Designing a nanobody against a molybdenum cofactor synthesis domain protein

The target is a molybdenum cofactor synthesis domain protein from Methanotrichaceae: MIIDVVVVSTSRFRRFGAAAEPKGAEDLSGRAILDRLEAAGRSFTYRLIPDGAEEVRRAILESEADVVVLCGGTGLAPGDMTIEGAEPLFDKTIPGFGEIFRQRSQEEVGTRAILTRAAAGVVGGVPVFCLPGSPSAASLGIDLILAEVDHILHHISE

The starting nanobody, numbered sequentially along its chain, is: QVQLQESGGGLVQAGSSLRLACAATGSISSIYSVGWYRQAPGKQRGMVAIIFSGGSTNYADSVKGRFTISRDNAKNTVYLQMNSLKPEDTATYYCHAYPSRGRRRRGGGGVYWGQGTQVTVSS

Predicted complex (target, then binder):
């Protein structure tokens, strides 16, 4: 099983270009994700892309991985298009992911969790997760993913 | 293995039409989407048009209203009708297939690309 970690940040992309690792892009959130995947013994790939719904769709549909994790671009700004790019591709949604994410975020940020946009769904048999871009949100998101991904893959397969 | 073969490219004048075909062969049980991508020299490969298994479509803004993607399931072929061609449409056009992996526990995790067909639009 290979997990594709796709970090979405226009500002980092402009500064660092297409980076192959978090260190090359000063990506604390990507590092937090990869450190947890390494500790769990999971195989992964990493890449940095700019914001944009077409960029997100391309990243998902070109991925050869078994799981896609998108990190960043989930806010309310006009350029935040990660969820808007990903959700139209979902054959099935996983509404519980966002619900639990916000419940856990509430313990840290209180009612600001209203602003927390996290989503998950299935694209042609591949689970896809959209996480906020802060290191704390990325850490929470990957912990939830690691807890449930094997179970999710089992239910997707026949 | 799925194999994708593109055809229908060529050199045409601006304003002309071309129809690309992508024929799929091999062990195809289920496809989530088939699409066309293009790459001009020095640029990244970009999405042009996608048709999903349910029949819905998505187009890049630069081709909306000019290009139409369609599917013939009996021939396992996806077409791209390209009308009102412009010099900026000049590129290598690649067929792309995204398999449905729900029936494959280990389907290679991959996607499929054709070898590409050249479209050149002269002014």
């Amino acid at each position: 099983m290979i997990i594709d970690v796709v970090v979405v940040s226009t500002s980092r992309f402009r500064r660092f270009g297409a980076a192959a690792e978090p260190k090359g892009a000063e990506d604390l959130s990507g590092r937090a994700i990869l450190d947890r995947l390494e500790a769990a013994g999971r195989s992964f790939t990493y890449r940095l892309i700019p914001d944009g719904a077409e960029e997100v769709r391309r990243a998902i549909l070109e991925s050869e991985a078994d799981v896609v994790v998108l990190c960043g671009g989930t806010g309310l700004a006009p350029g935040d298009m990660t969820i808007e790019g990903a959700e139209p591709l979902f054959d099935k949604t996983i509404p519980g992911f966002g619900e639990i994410f916000r419940q856990r975020s509430q313990e840290e940020v209180g009612t600001r969790a209203i602003l927390t946009r996290a989503a998950a769904g299935v694209v042609g048999g591949v689970p896809v997760f959209c996480l906020p871009g802060s290191p704390s949100a990325a850490s929470l998101g990957i912990d939830l993913i690691l807890a449930e991904v094997d179970h999710i893959l089992h239910h997707i397969s026949e | 293995q799925v194999q994708l073969q593109e055809s229908g490219g060529g050199l045409v004048q601006a304003g002309s039409s071309l129809r690309l075909a992508c024929a799929a062969t091999g062990s195809i049980s289920s496809i989530y989407s088939v699409g066309w991508y293009r790459q001009a020299p020095g640029k990244q490969r970009g999405m042009v048009a996608i048709i999903f298994s349910g029949g819905s479509t998505n187009y890049a803004d630069s081709v909306k209203g000019r290009f139409t993607i369609s599917r013939d399931n009996a021939k396992n072929t996806v077409y791209l009708q390209m009308n009102s061609l412009k010099p900026e449409d000049t590129a290598t056009y690649y067929c792309h297939a995204y398999p449905s992996r729900g029936r494959r526990r280990r389907g290679g995790g991959g996607v499929y690309w054709g070898q590409g067909t050249q479209v050149t639009v002269s002014s």

Nothing here is measured experimentally; all structures and binding effects are computational predictions.

The first candidate makes S33→A in CDR1, plus Y98→F and S100→R in CDR3. Predicted binding is sharply reduced, and no reliable pose emerges. In the starting template, both serines only graze the target, while Y98 rests against target L61, V123 and G124 and hydrogen-bonds to the V123 backbone. Phenylalanine lacks the hydroxyl for such a bond, but the loss cannot be assigned to one mutation.

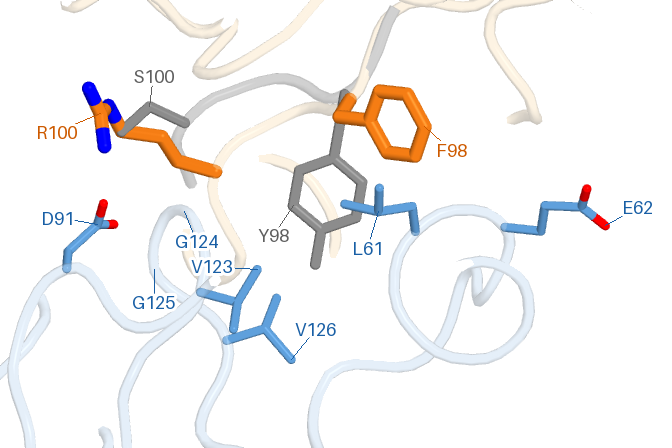
Y98→F and S100→R laid onto the template's pose near target L61, D91 and V123, with old side chains gray, new ones orange and target residues blue. These views use one predicted model apiece and draw its polar contacts as dashes; the text goes by what most predictions agree on, which may be fewer bonds.

The next candidate pairs F52→V in CDR2 with R101→S in CDR3. It is predicted to be very damaging and yields no dependable pose. Binder F52 lies against target L89, while R101 hydrogen-bonds to the backbones of target S63, A65 and G124 and leans on V126. The G124 bond uses the binder's main chain, but serine is probably too short to replace the rest, and valine offers L89 less surface.

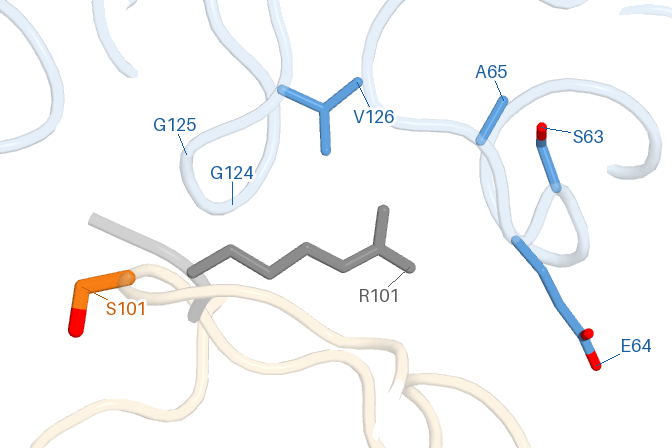
R101→S near target S63, A65, G124 and V126.

Combining Y32→G, Y98→R, S100→Q and G102→T is far inferior by the score, with no trustworthy placement. Binder Y32 in CDR1 normally touches target L61, D91, V123 and G124 and hydrogen-bonds to the L89 backbone. Removing that ring while putting a charge at 98 plausibly strips the cover from a hydrophobic patch. Binder S100 and G102 have little contact to lose.

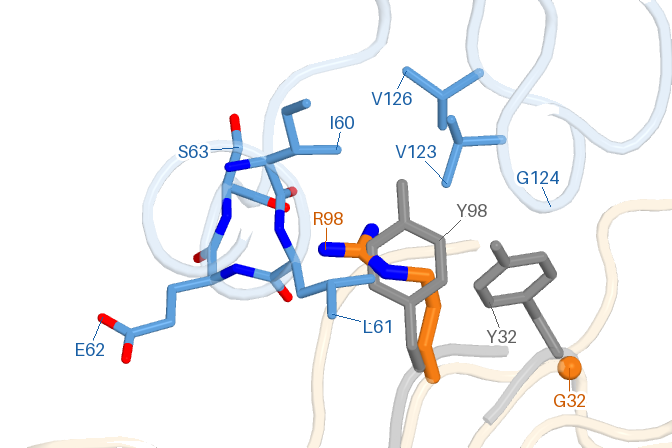
Y98→R and Y32→G laid onto the template's pose near target L61, V123 and G124.

With just Y98→F and S100→R, predicted binding is improved, and this becomes the template. Binder F98 gives up the backbone hydrogen bond but keeps the hydrophobic contacts and adds target V126. R100 reaches where serine could not, forming a salt bridge with target D91. The first candidate differs only by S33→A, which implicates that mutation in this background, though the contacts do not show why.

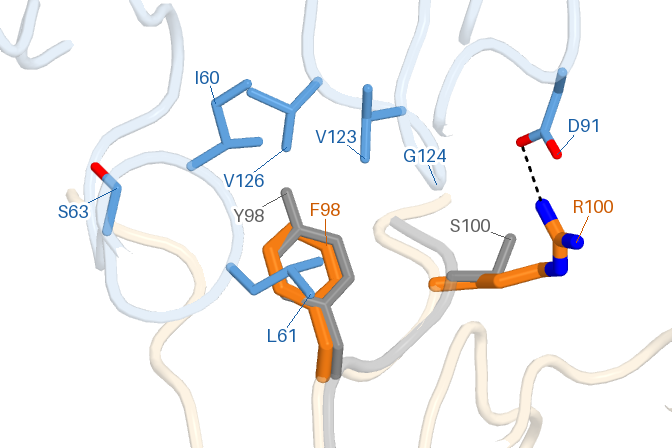
Y98→F and S100→R near target L61, D91, V123 and V126.

Adding S33→A, F52→L, P99→T and R105→Y is predicted to be beneficial, and all four carry forward. Binder L52 takes over the contact with target L89, A33 and T99 remain marginal, and Y105 has no lasting contact. Elsewhere, binder I50 gains target L61 as Y32 leaves it, R100 settles against target G124, and binder D61 makes a backbone hydrogen bond to target E54. The gain may come from this small readjustment. Alanine at 33 is evidently acceptable in this company.

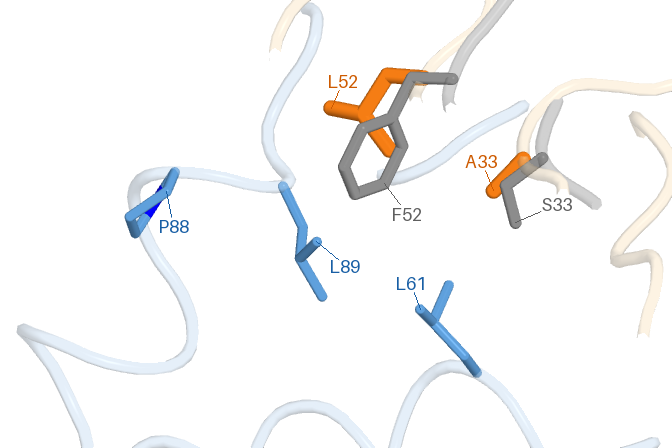
F52→L and S33→A beside target L61, P88 and L89.

L52→H together with F98→E is predicted to be strongly deleterious, leaving the pose unresolved. The template uses both binder residues to cover hydrophobic side chains, target L89 for one and L61 and V123 for the other. Histidine is more polar and glutamate is costly to bury, so either could be responsible.

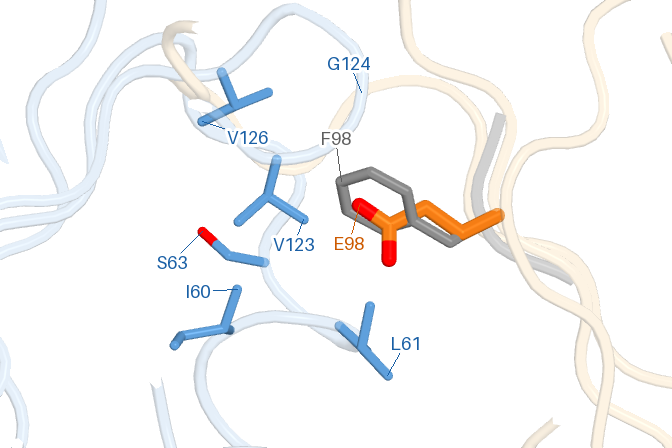
F98→E laid onto the template's pose near target L61 and V123.

For T99→N, R104→T and V111→I, all in CDR3, predicted binding is greatly reduced and no convincing complex forms. Binder T99 only brushes target G124, R104 hydrogen-bonds to the backbone of target E158, and V111 sits against target E62 and E64. Losing the arginine's bond or altering the loop's shape might matter, but these contacts do not readily explain so large a drop.

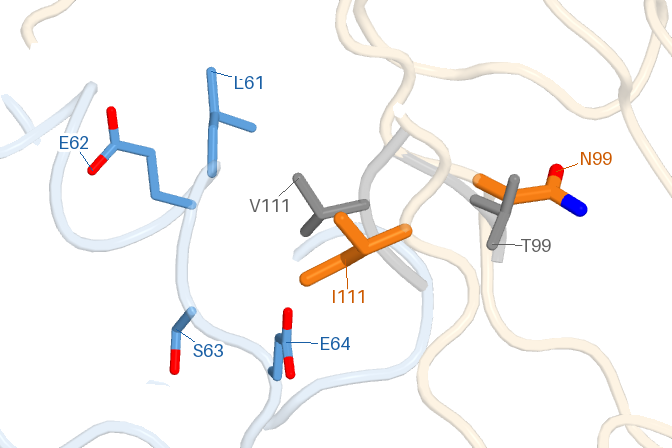
V111→I and T99→N near target L61, E62 and E64.

The candidate with F98→N, R100→G, R103→F and V111→Y is also far inferior by the score and has no reliable pose. It removes the binder's ring from target L61 and V123 and the arginine that pairs with target D91, which seems the likeliest cause. It also adds bulk beside target E62 and E64 and replaces R103, which only skims target S157.

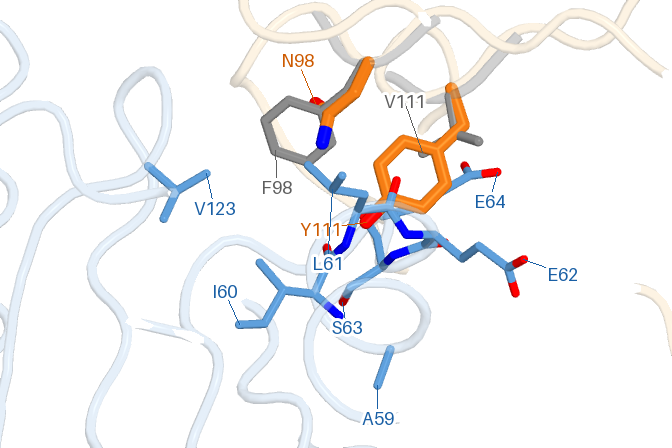
V111→Y and F98→N laid onto the template's pose near target L61, E62, E64 and V123.

S56→T and N58→L in CDR2 are predicted to be highly advantageous, giving a new template. Binder N58 touches target R57; leucine keeps that contact and adds P88. A nonpolar side chain plausibly suits the proline ring and the arginine's hydrocarbon stem. Binder T56 also comes lightly against P88, and Y32 gains a hydrogen bond to the target D91 backbone. Leucine looks like the larger contributor, but the two are not tested separately.

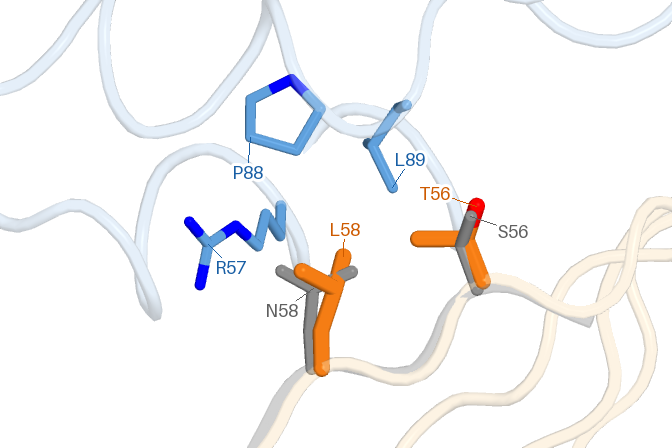
N58→L and S56→T near target R57, P88 and L89.

With V34→M in CDR1, G54→S in CDR2 and R104→G in CDR3, predicted binding is improved, and the template takes all three. None of these binder positions holds a persistent target contact before or after, R104 having already lost its bond to target E158. The contacts do not explain the gain, which may be an indirect effect on loop shape.

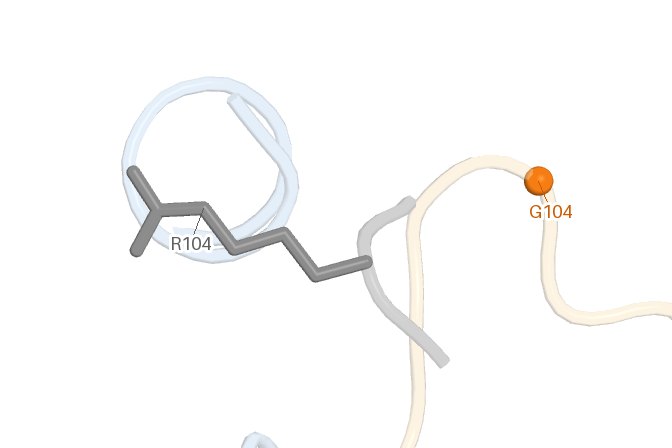
R104→G with the old binder laid onto the new pose and no target residue close enough to draw.

Next come Y32→F, F98→L, T99→I and V111→L, a set predicted to be very damaging. Binder F32 still lies against target D91, V123 and G124, but without the hydroxyl, the hydrogen bonds to the L89 and D91 backbones are gone. L98 loses target V123 and scarcely reaches L61, I99 drifts out of contact, and L111 keeps the valine's partners. Binder Y37, M47 and L58 also lose target R58, R57 and P88, respectively. Hydrophobicity alone appears insufficient here, and ring shape and hydrogen bonding probably count too.

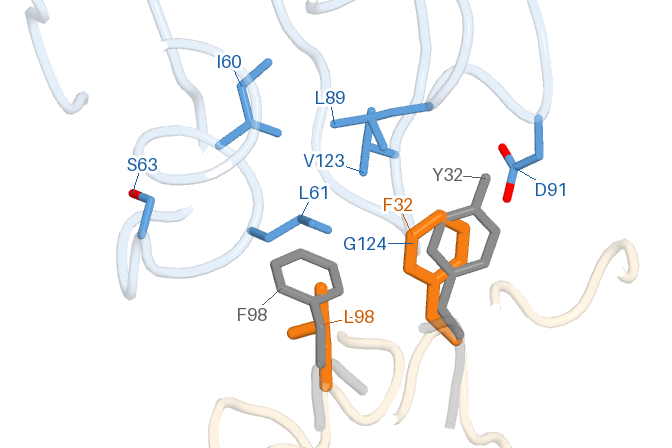
Y32→F and F98→L near target L61, L89, D91 and V123.

Under I50→W, R100→T, R101→Q and R103→M, predicted binding is steeply reduced and the pose is undetermined. Tryptophan may crowd target L61, where binder I50 fits. Threonine cannot form the salt bridge to target D91, glutamine offers fewer donors to the S63 and A65 backbones, and R103 by now rests on target S157. Any of these changes could contribute.

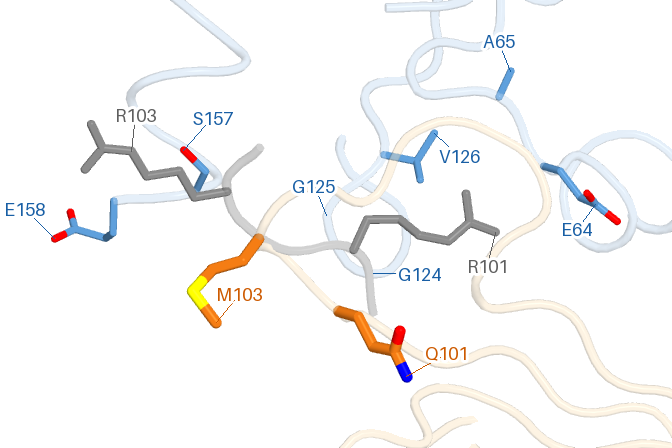
R101→Q and R103→M laid onto the template's pose near target A65, G124, V126 and S157.

R101→N with R103→S is predicted to be strongly deleterious too, again without a credible pose. Here binder I50 and R100 are untouched, which narrows the cause to these arginines. R101 has the richer contacts, and its long, positively charged side chain suits backbone carbonyls. That makes it the stronger suspect, although it is never mutated alone.

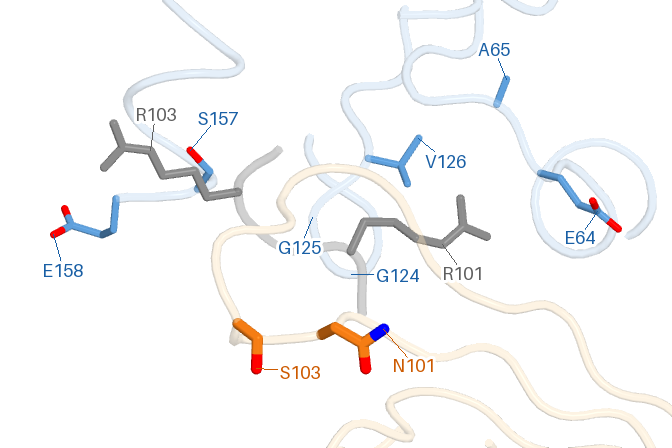
R101→N and R103→S laid onto the template's pose near target A65, G124, V126 and S157.

The candidate carrying Y32→R and V111→T is far inferior by the score and docks differently. Binder R32 hydrogen-bonds to the backbones of target I60 and S63, abandoning the tyrosine's site around L89, D91 and V123. T111 keeps target E62 but loses E64. The new bonds apparently do not make up for the old arrangement.

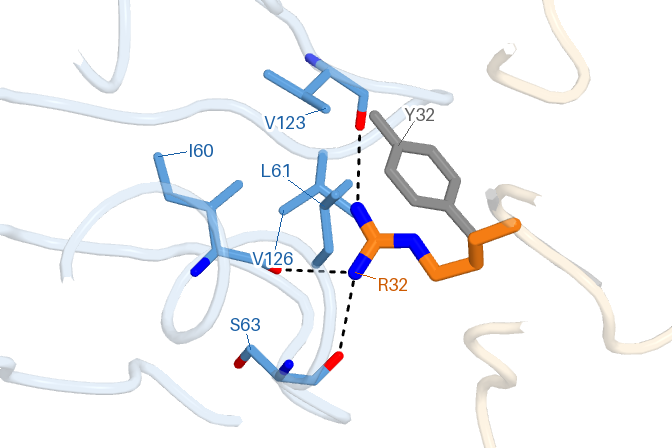
Y32→R near target I60, L61 and S63, with the old binder laid onto the new pose.

A33→S, F98→Y and T99→P restore three starting residues. Predicted binding is reduced, so the template stands. The mutated positions keep the same partners, and Y98 does not recover its original hydrogen bond to target V123. Meanwhile, binder Y32 loses its bond to the target D91 backbone, R100 loses G124, and V111 loses E62. The reversions seem to shift their neighbors out of place.

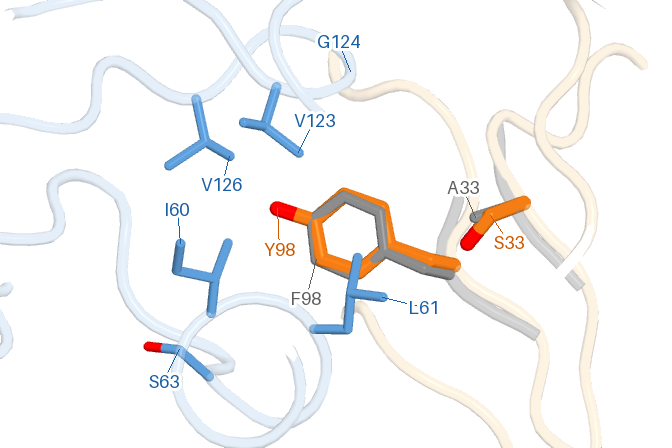
F98→Y and A33→S near target L61, V123 and G124.

The best design is the template completed by V34→M, G54→S and R104→G. It has a confidently modelled interface and is far superior to the start by the score: QVQLQESGGGLVQAGSSLRLACAATGSISSIYAMGWYRQAPGKQRGMVAIILSSGTTLYADSVKGRFTISRDNAKNTVYLQMNSLKPEDTATYYCHAFTRRGRGYRGGGGVYWGQGTQVTVSS

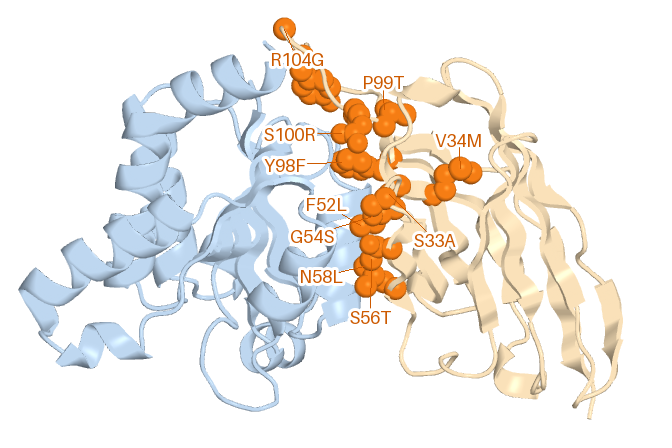
The whole final complex, with the target pale blue, the binder pale orange and side chains that differ from the start as orange spheres.

The predictions favor hydrophobic cover for target L61 and V123, with phenylalanine at binder 98 and isoleucine at 50, alongside H96 bonding to the L61 backbone. They favor tyrosine at binder 32, supplying both a ring and hydrogen bonds to the target L89 and D91 backbones, and leucines at 52 and 58 for target L89, P88 and R57. Arginine is preferred at binder 100 for the salt bridge to target D91, at 101 for the S63 and A65 backbones, and less certainly at 103 beside S157. A compact valine at binder 111 meets target E62 and E64, while framework residues Y37, M47 and W113 rest on target R58, E54 and E62.

The predictions disfavor charged or small side chains at binder 98, losing the tyrosine at 32, and shortening the arginines at 100 and 101. Because every candidate changes several residues, these preferences are inferences from combinations.